# Changing the loops of a nanobody against TusB

The target is sulfurtransferase complex subunit TusB from Gammaproteobacteria: MQLHILNSSASLSRCQSSISDTDSIILIEDAVVLSTSILQKVSASIAVFALNDDLARRGINPPDRIKALSFSEFVDLCADHTQCLSW

The starting binder is a nanobody (VHH): QVQLQESGGGLVQPGGSLRLSCAASGFTLRKYWMSWVRQAPGEGREWVSSIYGRINVTYYADSVKGRFTIARDNVKNTLYLLMDSLKSDDTAVYYCARGKGLRAKADSWGQGTQVTVSS

Here is the predicted structure of the unmutated complex.
């Protein structure tokens, strides 16, 4: 199980072919704008998260399937995955 | 060695409540995506709910959202499904399942517990 960390609107195209069905995605920084489109581009088996502070700073309310996390919850999420990859 | 055993099913009237349990052995629950999946007579399996990680992220099918609650007890290594406001459409065998992704194919299943909602 890998965690893919996306930090820009371009990050998804860079990682999309590397995502397996057991992986998760977290959207941080500018990548939180992807919350309106990413669920149409990834398998339903992929859990998607977003950093709450980055969402709030940009006034974005994610769909229910995208879980907004605090920074401490982001750290715990990283600890639950075997590897974290930044894109 | 990996075993999942469901219990707590039964007959209940519409509007009633049940709590299902799934006792796990041979692995640590919190390290896996744990799910409840149900199967009505003559139908395919329907994903109901999942829970994962130390941060307790939870997901629900639209058909059960607001009525069912998934929970787990890491000390007892037991998964729960708290079912409220039961309807006849909830009648099914409920399975506990272990997987490695949100709705990824499960690698271990219990034998199931029957829930029947009938007046």
């Amino acid at each position: 199980m890998q965690l893919h960390i996306l930090n820009s609107s371009a990050s998804l195209s860079r990682c999309q072919s590397s995502i397996s069905d057991t992986d998760s995605i977290i959207l941080i920084e500018d990548a939180v704008v992807l919350s309106t489109s990413i669920l149409q581009k990834v398998s339903a088996s992929i859990a998607v998260f977003a950093l709450n502070d980055d969402l709030a700073r940009r006034g974005i309310n994610p769909p229910d399937r995208i879980k907004a996390l605090s920074f401490s919850e982001f750290v715990d999420l990283c600890a639950d995955h075997t590897q974290c990859l930044s894109w | 060695q990996v075993q999942l055993q469901e219990s707590g099913g039964g007959l209940v009237q519409p509007g009633g409540s049940l709590r299902l349990s799934c006792a796990a052995s041979g692995f640590t629950l919190r390290k896996y995506w744990m799910s409840w999946v149900r199967q009505a007579p003559g139908e395919g399996r329907e994903w109901v709910s999942s829970i994962y990680g130390r941060i307790n992220v939870t997901y629900y099918a639209d058909s059960v959202k607001g009525r069912f609650t998934i929970a787990r007890d890491n000390v007892k290594n037991t998964l729960y499904l708290l079912m409220d406001s039961l309807k006849s459409d909830d009648t099914a065998v409920y399975y506990c399942a272990r997987g490695k992704g949100l709705r990824a194919k499960a690698d271990s299943w219990g034998q199931g517990t029957q829930v029947t909602v009938s007046s």

Residues are numbered sequentially along each chain, not by an antibody scheme. All structures and outcomes here are predictions, with no experimental measurements behind them.

The site on TusB includes strand residues F49, K67 and L69, helical residues E73, D76, L77 and D80, and loop residues such as M1, T22, S45 and A47. The nanobody's CDR2 covers the strand and helical residues, with its R54 forming a salt bridge to target D80. CDR1 and CDR3 meet the target's loops.

## Y59F/K100R

In the starting design, binder Y59 in CDR2 rests against target R65 and K67, while binder K100 in CDR3 touches target M1 and T22. From what the model says, Y59F/K100R likely enhances binding.

F59 keeps only the contact with target K67, and R100 has the same partners as the lysine. These contacts do not explain the gain, and neither change can be credited alone. Both are carried forward in the best design so far.

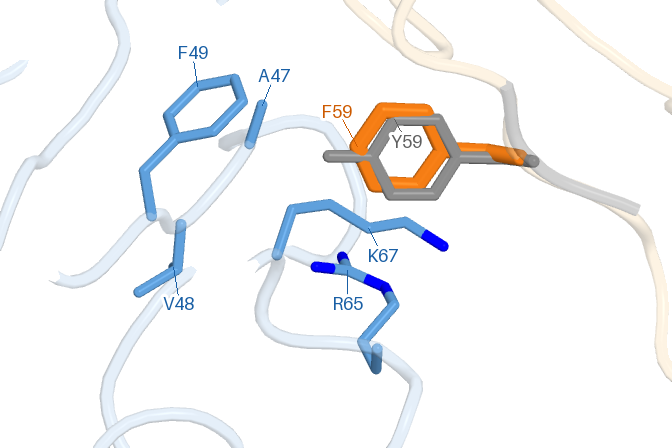
Y59F beside target F49, R65 and K67, with the old side chain gray, the new one orange and target residues blue. Here and below, any dashes link polar atoms that lie close in one sampled model; the discussion ignores those that don't recur across predictions.

## W33K/Y52M

Binder W33 in CDR1 sits against target A47. Binder Y52 in CDR2 touches target M1 and D80 and hydrogen-bonds to the D80 backbone. Given W33K/Y52M, the model would expect binding that is greatly diminished.

No reliable complex emerges. Removing two aromatic rings may cost too much packing, though this mutant cannot separate their roles.

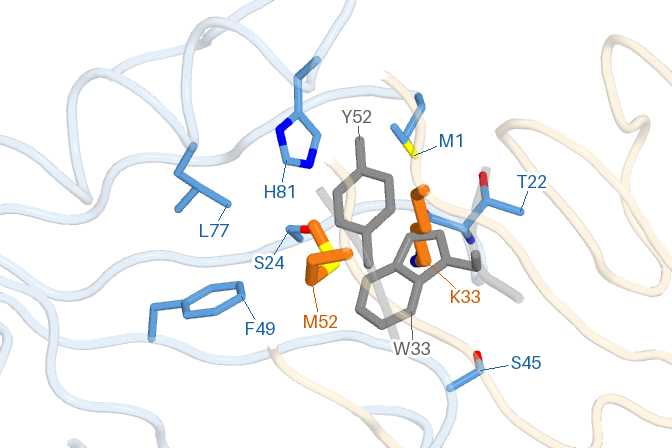
W33K/Y52M with target M1, T22, F49 and L77.

## R100M/K105G

Both changes remove a positive charge from CDR3, where R100 touches target M1 and T22 and K105 has no lasting partner. When R100M/K105G is applied, modelled binding should weaken sharply.

The model cannot place this mutant with confidence, and the pair alone does not show which change is responsible.

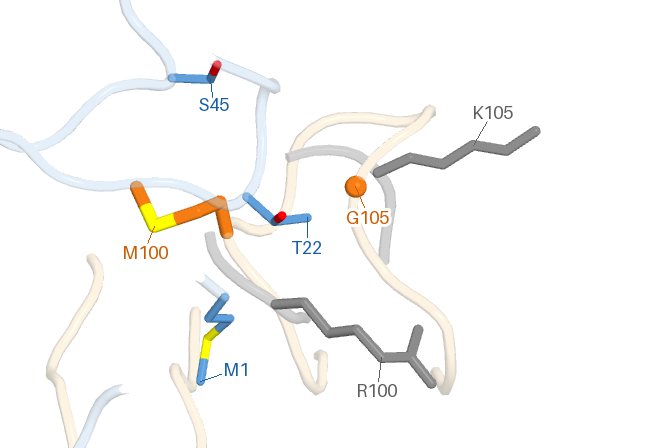
R100M/K105G laid onto the earlier design's pose, near target M1, T22 and S45.

## R100M

Here only the binder arginine beside target M1 and T22 is replaced. The R100M mutant is predicted to bind much less avidly than the best design so far.

Again there is no dependable placement, so this change suffices for a large loss. Methionine is long and flexible but neutral, which suggests that the position needs a charge or hydrogen-bond donors.

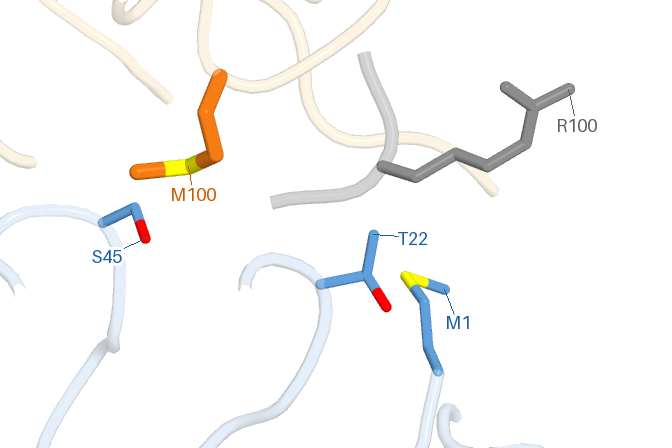
R100M laid onto the earlier design's pose, beside target M1, T22 and S45.

## F59W

Binder F59, which leans on target K67, receives a larger ring system. From what the model says, F59W likely diminishes binding.

W59 touches target F49 and K67 and hydrogen-bonds to the backbone of target R65, but binder R100 loses target M1. The bulkier ring may shift the nanobody, so that a local gain carries a cost elsewhere.

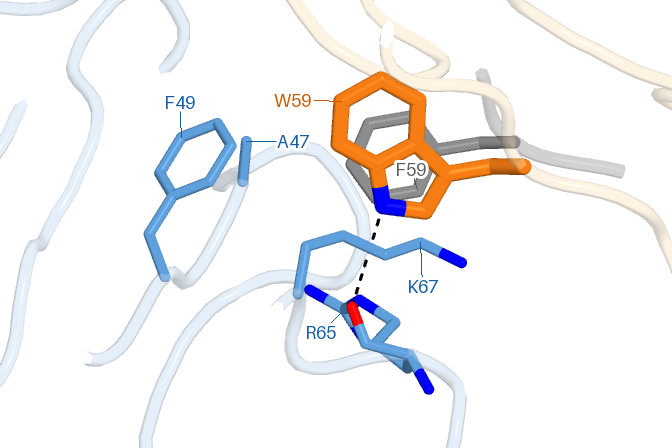
F59W among target A47, F49, R65 and K67.

## Y52M

This change removes the binder tyrosine that contacts target M1 and hydrogen-bonds to target D80. Given Y52M, the model would expect diminished binding.

M52 touches target L77 instead, the hydrogen bond disappears, and binder R100 loses target M1. Methionine probably cannot replace the combination of a flat ring and a hydroxyl.

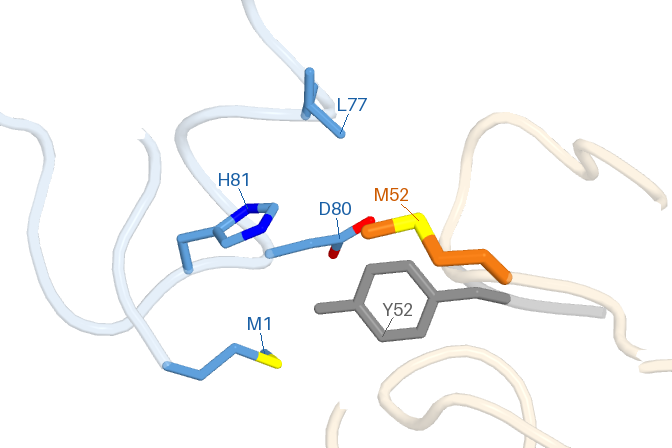
Y52M beside target M1, L77, D80 and H81.

## Y52M/R100M

Binder Y52 and R100 share target M1 as a partner, and also touch target D80 and T22, respectively. When both become methionine, predicted binding should weaken greatly.

No convincing arrangement is found. Each change is unfavorable alone, and neither appears to compensate for the other.

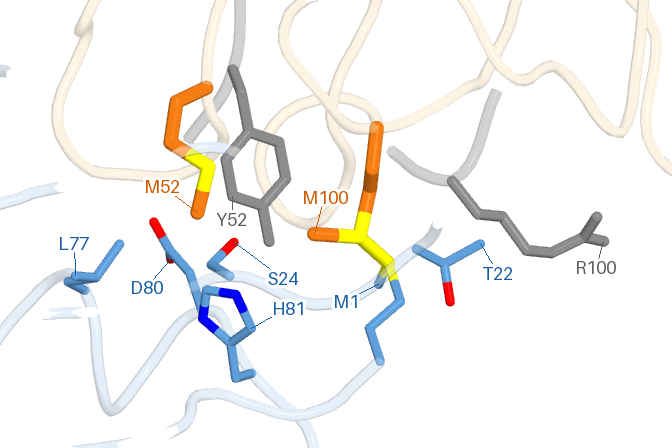
Y52M/R100M with target M1, T22, L77 and D80.

## W33K/F59W

This mutant removes the binder tryptophan against target A47 and introduces one at the position touching target K67. W33K/F59W is expected to bind far less avidly than the best design so far.

Its position on TusB is uncertain. Since F59W alone costs less, W33K probably adds to the damage.

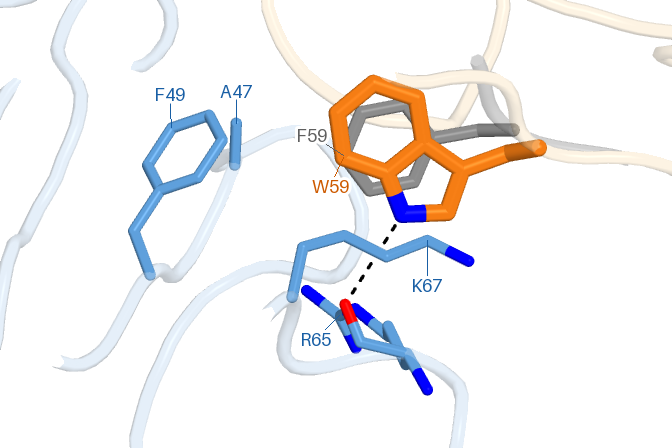
The F59W change of this pair, near target A47, F49, R65 and K67.

## W33K

Now binder W33, against target A47, is changed alone. From what the model says, W33K likely causes a large loss of binding.

Even this single change leaves no trustworthy complex. A broad ring can cover alanine's methyl group, whereas lysine likely packs poorly and brings a charge into a nonpolar contact.

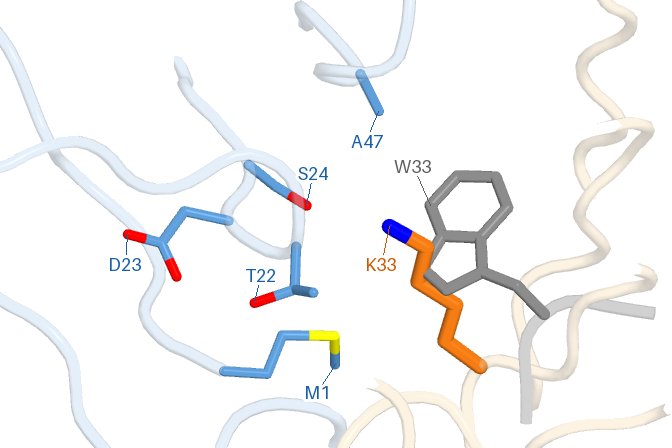
W33K with target M1, T22, S24 and A47.

## K31Q

Binder K31 in CDR1 only grazes target M1. Given K31Q, the model would expect essentially unaltered binding.

Q31 makes no persistent contact, and binder R54 loses its packing against target D76 without evident cost. Position 31 seems peripheral, and the change is not kept.

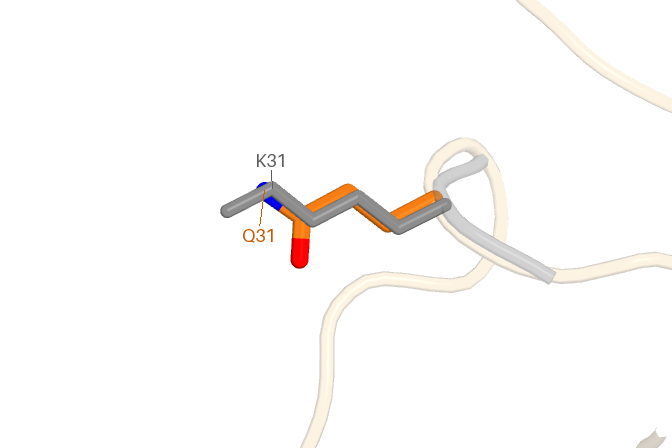
K31Q, with no target residue close enough to be drawn.

## R100F

An aromatic ring replaces binder R100, next to target M1 and T22. When R100F is applied, computed binding should weaken severely.

The model settles on no clear complex. Both a flexible and an aromatic hydrophobe fare badly here, supporting the inference that a polar, positively charged tip matters.

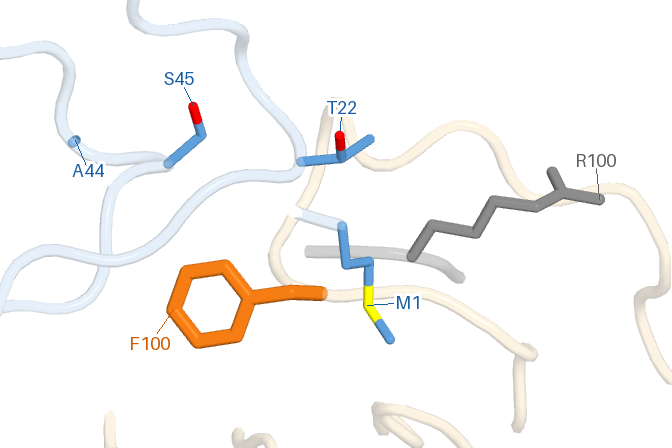
R100F laid onto the earlier design's pose, near target M1, T22, A44 and S45.

## K105G

Binder K105 in CDR3, which has no stable contact with TusB, loses its side chain. The K105G mutant is predicted to bind more avidly than the best design so far.

G105 just brushes target T22, and binder A104 gains a contact with target D21. Glycine's small size and backbone freedom may let the loop settle closer. K105G joins Y59F/K100R in the best design so far.

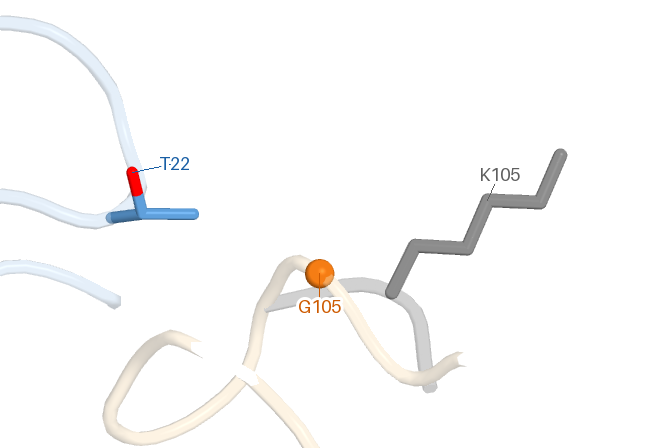
K105G beside target T22.

## W33K with G105 in place

Binder W33, resting on target A47, becomes lysine in the updated design. From what the model says, W33K likely diminishes binding greatly.

Once more the nanobody has no reliable placement. The altered CDR3 apparently does not relieve the need for this ring.

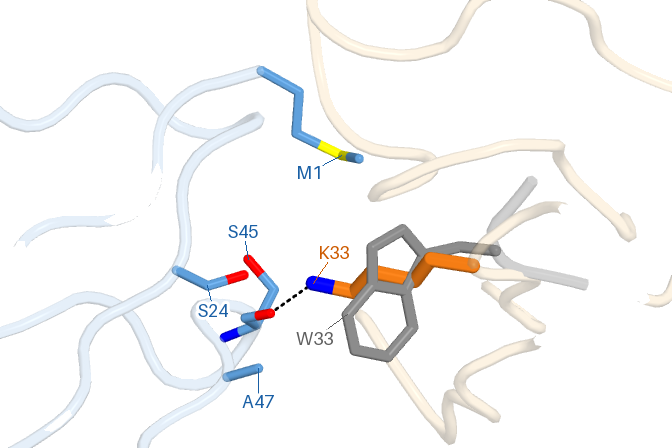
W33K near target M1, S24, S45 and A47.

## F59D

In the best design so far, binder F59 lies against target A47, F49 and K67. Given F59D, the model would expect much poorer binding.

No credible complex results. Aspartate could in principle pair with target K67, but this patch seems to need a ring over its nonpolar surface, which includes the lysine's carbon chain.

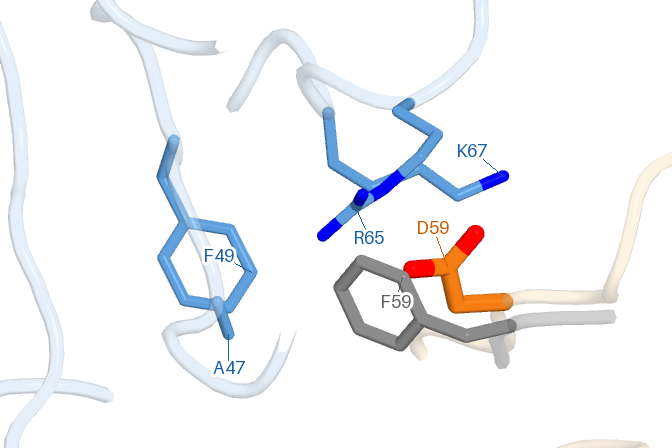
F59D among target A47, F49, R65 and K67.

## R103W

Binder R103 in CDR3 lies along target A44 and S45. When R103W is applied, modelled binding should weaken sharply.

W103 finds no lasting partner. Binder L102 gains a backbone-to-backbone hydrogen bond with target S45 but loses target A47. The rigid, bulky ring may displace the loop and spoil its neighbor's packing.

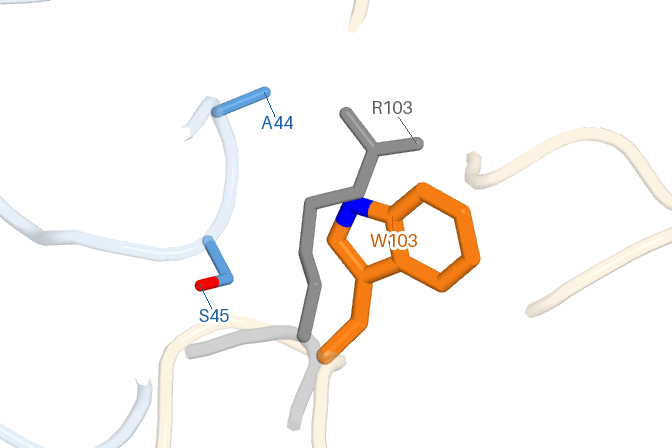
R103W beside target A44 and S45.

## R103I

The same binder arginine, against target A44 and S45, becomes isoleucine. The R103I mutant is expected to bind about as well as the best design so far.

I103 retains target S45, and binder F59 picks up target R65. Charge thus seems dispensable here, and tryptophan's problem is more likely its shape. The design keeps R103.

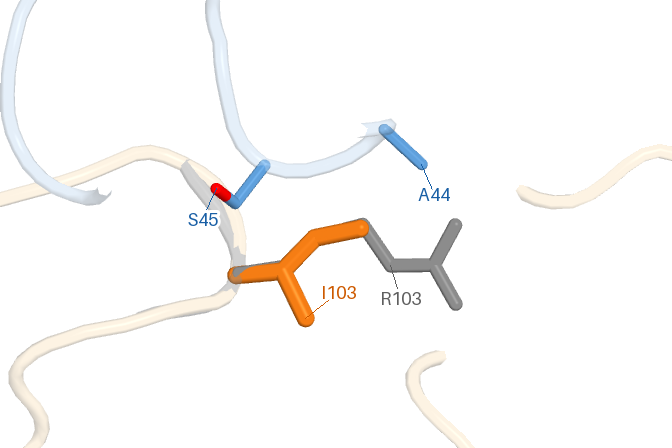
R103I beside target A44 and S45.

## L102V

Binder L102 in CDR3 nestles against target S45 and A47. From what the model says, L102V likely reduces binding by a large margin.

The resulting complex is too uncertain to interpret. Valine is shorter and branches nearer the backbone, so it may fail to reach the target or may distort the loop.

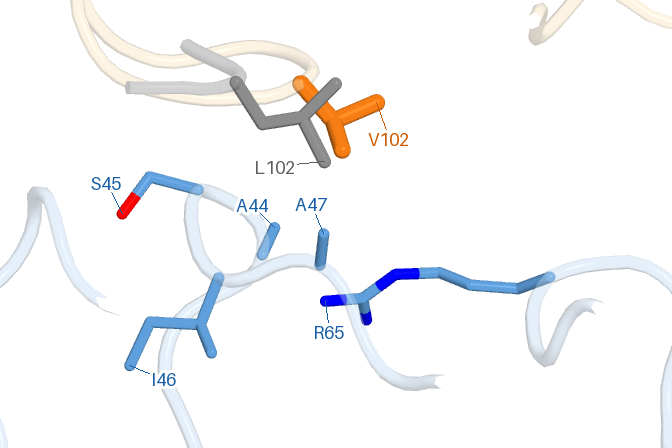
L102V with target A44, S45, I46 and A47.

## The resulting design and what TusB wants

The best design overall is Y59F/K100R/K105G: QVQLQESGGGLVQPGGSLRLSCAASGFTLRKYWMSWVRQAPGEGREWVSSIYGRINVTFYADSVKGRFTIARDNVKNTLYLLMDSLKSDDTAVYYCARGRGLRAGADSWGQGTQVTVSS

It is predicted to bind far better than the starting nanobody, with moderate confidence in the modelled interface.

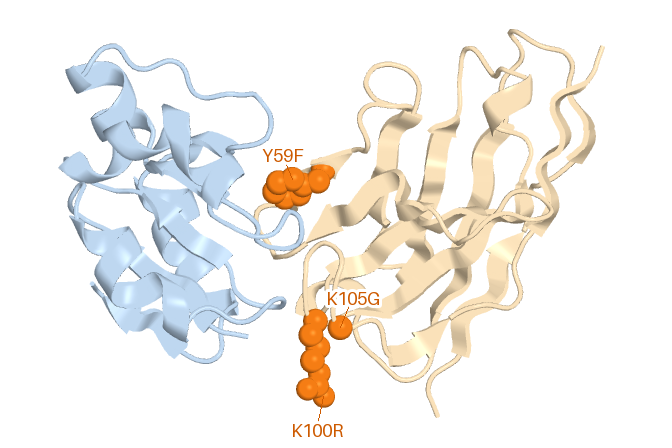
The final complex, with TusB pale blue, the nanobody pale orange and the Y59F/K100R/K105G changes as orange spheres.

The predictions favor three aromatic residues on the binder: W33 against target A47, Y52 against target M1 and the D80 backbone, and F59 across target A47, F49 and K67. In CDR3 they favor a long, positively charged residue at 100 near target T22, leucine at 102 against target S45 and A47, and glycine at 105. Binder position 103 accepts arginine or isoleucine, and position 31 lysine or glutamine.

The modelled interface also has salt bridges from binder R30 and R54 to target D80 and from binder K65 to target D64, along with contacts from binder I55, V57 and T58 to the target's strands. These positions are never varied, so their importance is untested.

The predictions argue against lysine at binder position 33, methionine at 52, aspartate or tryptophan at 59, hydrophobic replacements at 100, valine at 102 and tryptophan at 103. They favor preserving the fit across all three loops over adding a local contact that disturbs it.